Edits to a minibinder against a Streptomyces HEPN domain protein

The target was a HEPN domain-containing protein from Streptomyces.

Target sequence: MSELRRSRDRLAGQAQAAEQAGEIPTSGLLLFYAAECGLKAELLRSVLNRNDTAGLPSDLRSHDLRRLAKALNLQNPGPGPDPLRCRRHRGGTWIECRELHEAWRYGAELRADDQKAALEALKSLLNDARKVT

Starting binder sequence: HYKSIFRELIRKQTAKMGEVMDLALASPGDELAQASLKFAISGLGEFLKKVEEEKKKAKSEKDAEKAKKKLQKEIDKEDKEAEKAKKALKSR

In silico complex, binder last:
Amino acid sequence: MSELRRSRDRLAGQAQAAEQAGEIPTSGLLLFYAAECGLKAELLRSVLNRNDTAGLPSDLRSHDLRRLAKALNLQNPGPGPDPLRCRRHRGGTWIECRELHEAWRYGAELRADDQKAALEALKSLLNDARKVT
Amino acid sequence: HYKSIFRELIRKQTAKMGEVMDLALASPGDELAQASLKFAISGLGEFLKKVEEEKKKAKSEKDAEKAKKKLQKEIDKEDKEAEKAKKALKSR
């Protein structure tokens, strides 16, 4: 639990430095993992409070940040589009949230505005995870 | 611009650490997985700091290419040591 929260914070700091250096795909990938660490840390704490032997359900072991946030009641029901997706630079095909970290990992060219919005959405999700009681 | 000379090196190293993070986060409550995650984050952080230092030192495209090749050699050396350690572990 506390190690995952420490990892969340270290990854967030590295992502900030990468963003300031102009390394946007790296910053996005690091923010993605920071958010995953933060969400999974709070989910594990929640399980510990109810049943120490349960562990995470299998459907919450994935990289699907939207599913993880929903399990913590952090979903934002607002009307806007999913901010955790990006269009490919060429062709404009959407890369959805569950595949975004792989796109950043393997150097997919994504539209700059979509990446900026996704980075802000990841920072917001990370901050929301920090507030879970 | 010569700042982009390091971009692919940074992406590849980040991707390598991401694979370690994927495995660790599949078992987020496991102490070994958390330790693996911690070491991956630390190693990547040190690497990114080194790259930023080399970016600041570079006064030309030639300097940046030379620094990139030096960093690549260090990575290749570390990869060989990691591979030897993996093989030693498997033979136990």
């Amino acid at each position: 639990m506390s190690e995952l929260r420490r990892s969340r914070d270290r990854l967030a700091g590295q992502a900030q430095a990468a963003e300031q250096a102009g390394e946007i795909p790296t910053s996005g990938l690091l923010l993605f993992y920071a958010a995953e660490c933060g969400l999974k840390a709070e989910l594990l704490r929640s399980v510990l409070n109810r049943n120490d032997t349960a562990g995470l359900p299998s459907d919450l072991r994935s990289h699907d940040l939207r599913r993880l946030a929903k399990a913590l009641n952090l979903q934002n029901p607002g009307p806007g589009p999913d901010p955790l997706r990006c269009r490919r630079h060429r062709g404009g095909t959407w890369i959805e949230c569950r595949e975004l970290h792989e796109a950043w990992r393997y150097g997919a060219e994504l539209r700059a505005d979509d990446q900026k919005a996704a980075l802000e959405a990841l920072k917001s999700l990370l901050n929301d995870a920090r507030k879970v009681t | 611009h010569y700042k982009s000379i390091f971009r692919e090196l940074i992406r590849k190293q980040t991707a390598k650490m991401g694979e370690v993070m994927d495995l660790a986060l599949a078992s987020p409550g496991d102490e070994l997985a958390q330790a693996s995650l911690k070491f991956a984050i630390s190693g990547l952080g040190e690497f990114l700091k080194k790259v930023e230092e080399e970016k600041k030192k570079a006064k030309s495209e030639k300097d940046a290419e030379k620094a990139k090749k030096k960093l690549q050699k260090e990575i290749d050396k570390e990869d060989k040591e990691a591979e030897k350690a993996k093989k030693a572990l498997k033979s136990r």

All structures were predicted, and every effect came from comparing computed interfaces, not from measurement.

The first trial, G29E, improved predicted affinity over the starting design. Binder G29, in the loop between the helices, had only grazed target L44. The glutamate lay against L44 and formed a salt bridge with target R61, which also gained a hydrogen bond to the backbone of binder A26. This engagement of R61 probably outweighed some packing lost elsewhere. The variant became the current lead.

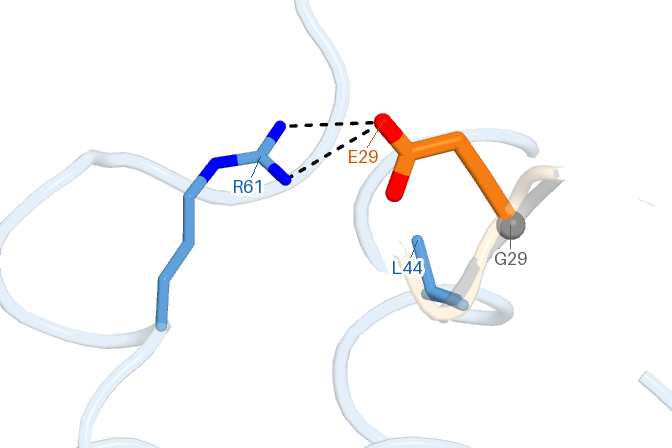
G29E beside target L44 and R61, with the old side chain gray, the new one orange and target residues blue. Here and below, any dashes link polar atoms that lie close in one sampled model; the text follows the consensus of the predictions, so the two can differ.

The S42D variant was expected to bind about as tightly as the current lead. Binder S42, on the second helix, had no stable contact, whereas the aspartate paired with target R10. A salt bridge between binder R7 and target E23 disappeared, perhaps cancelling the benefit. The edit was not kept.

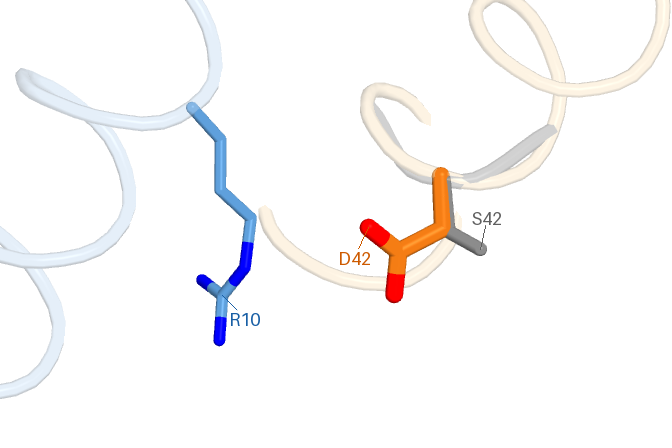
S42D with target R10.

With M21D, the binder's predicted hold on the target loosened greatly. Binder M21, on the first helix, had rested against the ring of target Y33. The variant could not be placed reliably, leaving no new contacts to read. Burying a charge in place of a hydrophobic side chain is costly, a likely reason for the loss. The edit was dropped.

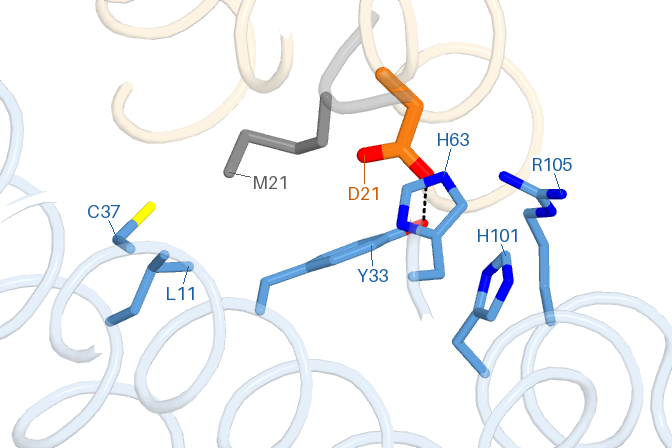
M21D with target L11, Y33, C37, H63, H101 and R105.

R11A diminished predicted affinity relative to the current lead. Binder R11, on the first helix, had leaned on target Y106, while the alanine only brushed target R105. Binder A15 picked up contact with Y106, but the R7 salt bridge to target E23 was lost. A methyl group was probably too short to engage this target loop and its neighbouring helix. R11 stayed.

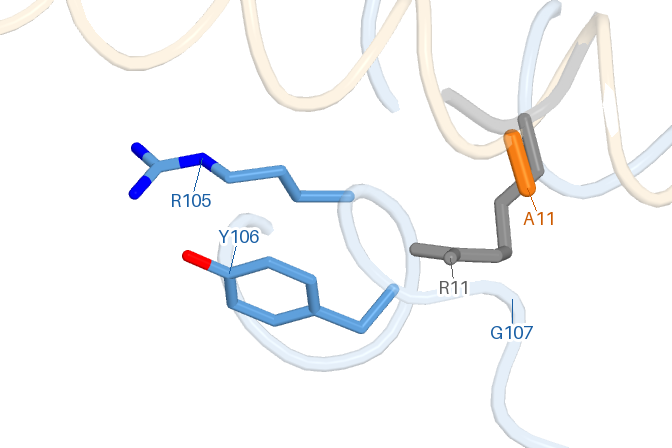
R11A with target R105, Y106 and G107.

One would have expected the T14F variant to bind about as tightly as the current lead. Binder T14, on the first helix, sat against target T26 and L29, and the phenylalanine kept those contacts while reaching L30. The patch evidently had room for a ring, but the extra hydrophobic contact brought no clear gain, and the edit was set aside.

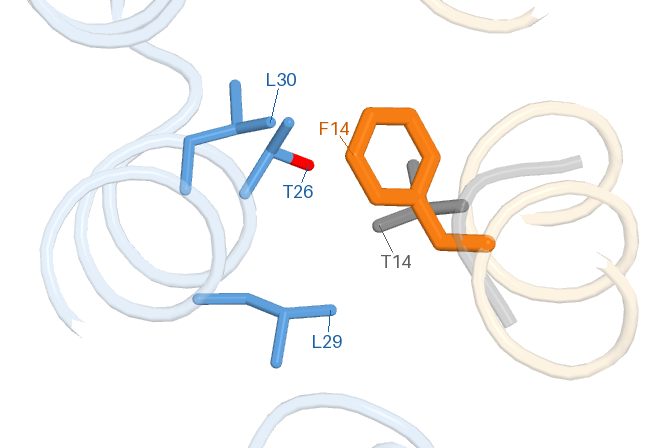
T14F with target T26, L29 and L30.

With I10V, the modelled hold was essentially unchanged. Binder I10, on the first helix, had touched target E23 and T26, and the shorter valine reached only E23. Binder A15 and E19 gained contacts with target Y106, while others faded. The contact between I10 and T26 appeared dispensable, but the edit offered no advantage and was not kept.

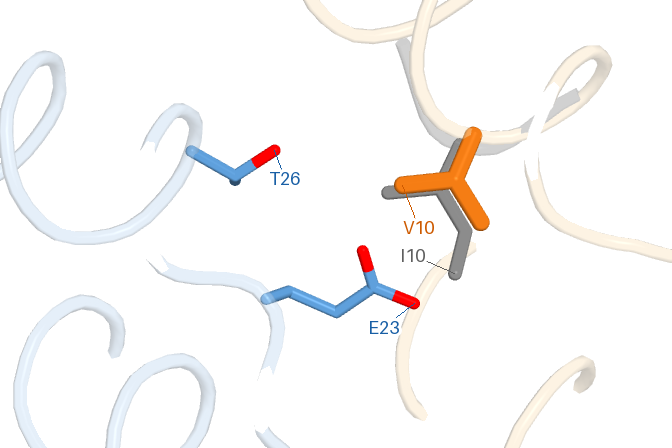
I10V with target E23 and T26.

R11Q retained the predicted affinity of the current lead. The glutamine gave up the arginine's contact with target Y106, but hydrogen-bonded to the backbone of target W104 and R105 and lay against G107. Together with R11A, this suggested that the position needed reach and polar groups more than a positive charge. The current lead stood.

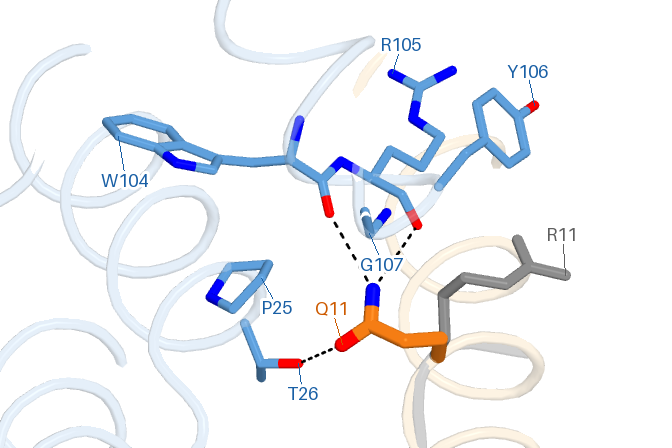
R11Q with target P25, T26, W104, R105, Y106 and G107.

The E19P variant was expected to bind about as well as the current lead. Binder E19, on the first helix, had only skimmed target R105, and the proline made no lasting contact. Hydrogen bonds from binder G18 and D22 to target Y33 were lost, while M21 gained contact with target L11. Proline usually strains a helix, and the contacts did not explain the tolerance. The edit was not adopted.

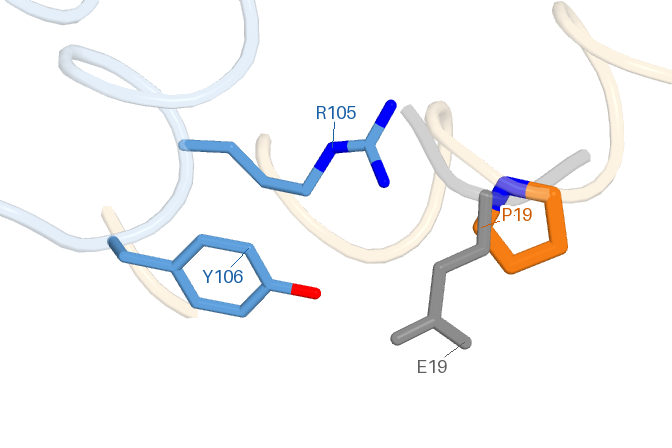
E19P with target R105 and Y106.

With L25P, the predicted hold loosened sharply. Binder L25, late in the first helix, had nestled against target E36 and C37, its backbone hydrogen-bonded to K40. The proline lay by target S62 and H63 instead, and binder G18 and D22 lost their hydrogen bonds to target Y33. Losing the leucine's bulk, perhaps with distortion of the helix, seemed to have shifted the binder. The edit was discarded.

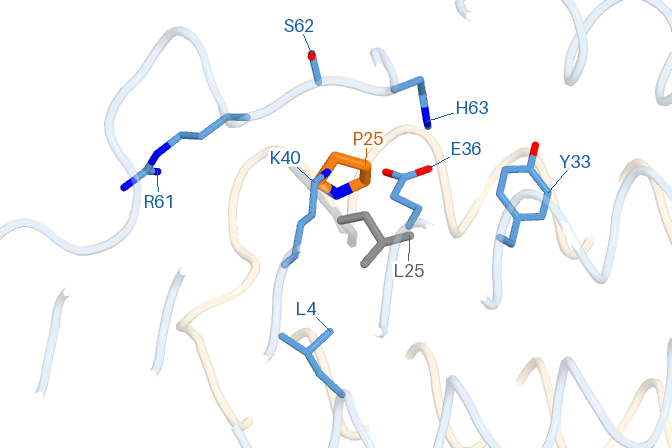
L25P with target L4, Y33, E36, K40, R61, S62 and H63.

L48F left predicted affinity level with the current lead. Binder L48, on the second helix, had been at the edge of contact with target T26 and L30. The larger phenylalanine settled against target Q14 and L30, but filling that space appeared to add little, and the edit was not carried forward.

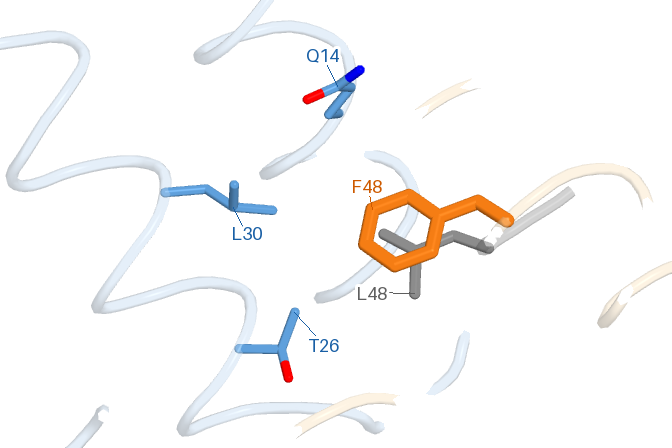
L48F with target Q14, T26 and L30.

One would have expected the L48V variant to bind about as tightly as the current lead. The valine lost even the leucine's faint contacts with target T26 and L30, although binder T14 now reached L30. Since neither a larger nor a smaller hydrophobic residue mattered, this position probably contributed little. L48 remained.

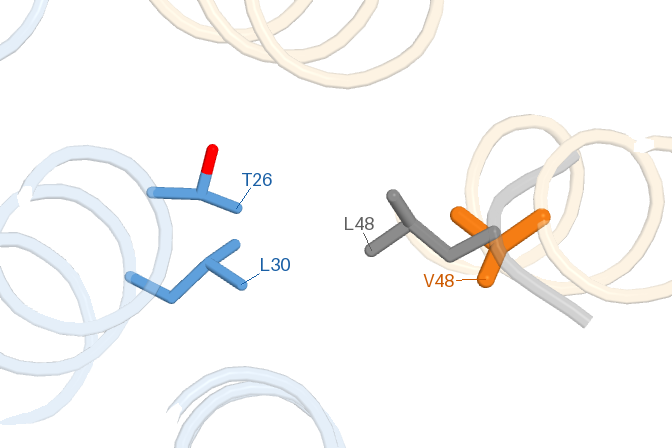
L48V with target T26 and L30.

With G18D, the computed hold loosened. Binder G18, midway along the first helix, had hydrogen-bonded to target Y33 through its backbone. The aspartate bonded to target Y33 and H101 and formed a salt bridge with R105. However, binder D22 lost its own bonds to Y33 and R105 and its packing against target H63. The new carboxylate apparently competed with D22 for the same partners. The edit was dropped.

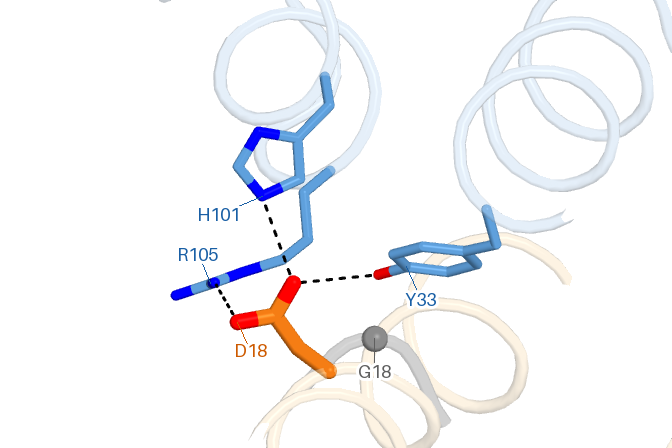
G18D with target Y33, H101 and R105.

G18A preserved the predicted affinity of the current lead. The alanine traded the glycine's backbone hydrogen bond for packing against target Y33 and R105, and binder D22 kept its partners. A small, neutral side chain thus seemed to fit where aspartate had interfered. With no clear gain, G18 stayed.

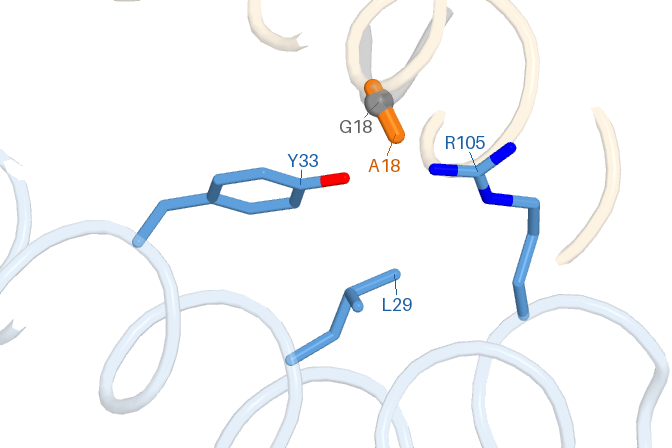
G18A with target L29, Y33 and R105.

The Q34S variant was expected to bind more tightly than the current lead. Binder Q34, early in the second helix, had pressed against target E3, which the serine hardly reached. Farther away, binder A15 moved from target R105 to Y106, and E19 lay against Y106 and hydrogen-bonded to it. The shorter side chain may have let the binder settle differently, though similar Y106 contacts had accompanied I10V without benefit, so they did not fully explain the gain. This variant, carrying G29E too, became the current lead.

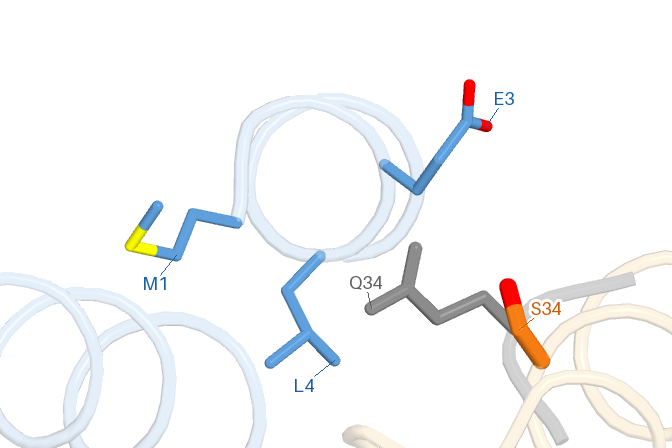
Q34S with target M1, E3 and L4.

With L25I, the predicted hold stayed about the same. Like the leucine in the current lead, the isoleucine fitted against target Y33, E36 and C37 and kept the backbone hydrogen bond to K40. Binder S27 replaced A26 in hydrogen-bonding to target R61. Unlike proline, a hydrophobic residue of leucine's size seemed to serve equally well. The edit was not kept.

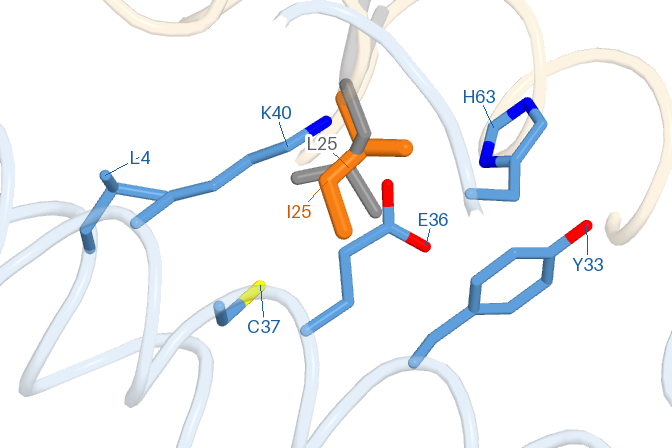
L25I with target L4, Y33, E36, C37, K40 and H63.

E19N reduced predicted affinity relative to the current lead. Binder E19 had been lying against target Y106 and hydrogen-bonding to it, whereas the shorter, neutral asparagine bonded to target R105. Losing Y106 was the likely cost. E19P had been tolerated in an earlier design where E19 lacked that contact, so the value of this position seemed to depend on how the binder sat. E19 was retained.

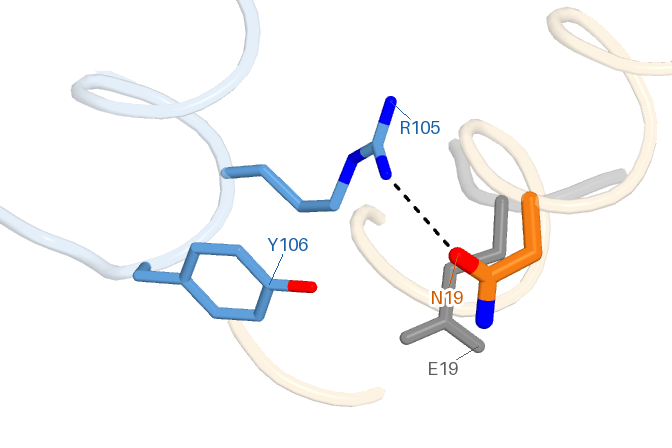
E19N with target R105 and Y106.

The best design overall carried G29E and Q34S. It had a confidently modelled interface and was predicted to bind far better than the starting design.

Final binder sequence: HYKSIFRELIRKQTAKMGEVMDLALASPEDELASASLKFAISGLGEFLKKVEEEKKKAKSEKDAEKAKKKLQKEIDKEDKEAEKAKKALKSR

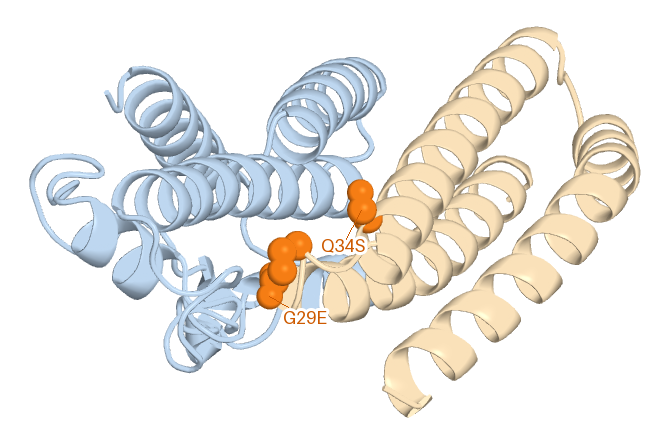
The final complex, with the target pale blue, the binder pale orange and the side chains that differ from the start as orange spheres.

The predictions favored a binder whose first helix covered the surface around target Y33. Binder position 21 suited a hydrophobic side chain, with methionine against target L11 and Y33, and position 25 suited leucine or isoleucine against Y33, E36 and C37. Binder D22 sat in a polar network with target Y33, H63, H101 and R105. It was never edited, but disturbing it accompanied weaker predicted binding in G18D, and a small, neutral residue was preferred at nearby position 18.

Around that core, the predictions favored glutamate at binder position 29 for target R61, serine over glutamine at 34, a long polar side chain at 11, and glutamate at 19 once it could reach target Y106. Binder I41, also unedited, lay against target S7, R10 and L11. Extra bulk at binder positions 14 and 48 and an added salt bridge at 42 brought no clear benefit. The edits to avoid were aspartate at 21 and proline at 25 above all, then aspartate at 18, alanine at 11 and asparagine at 19.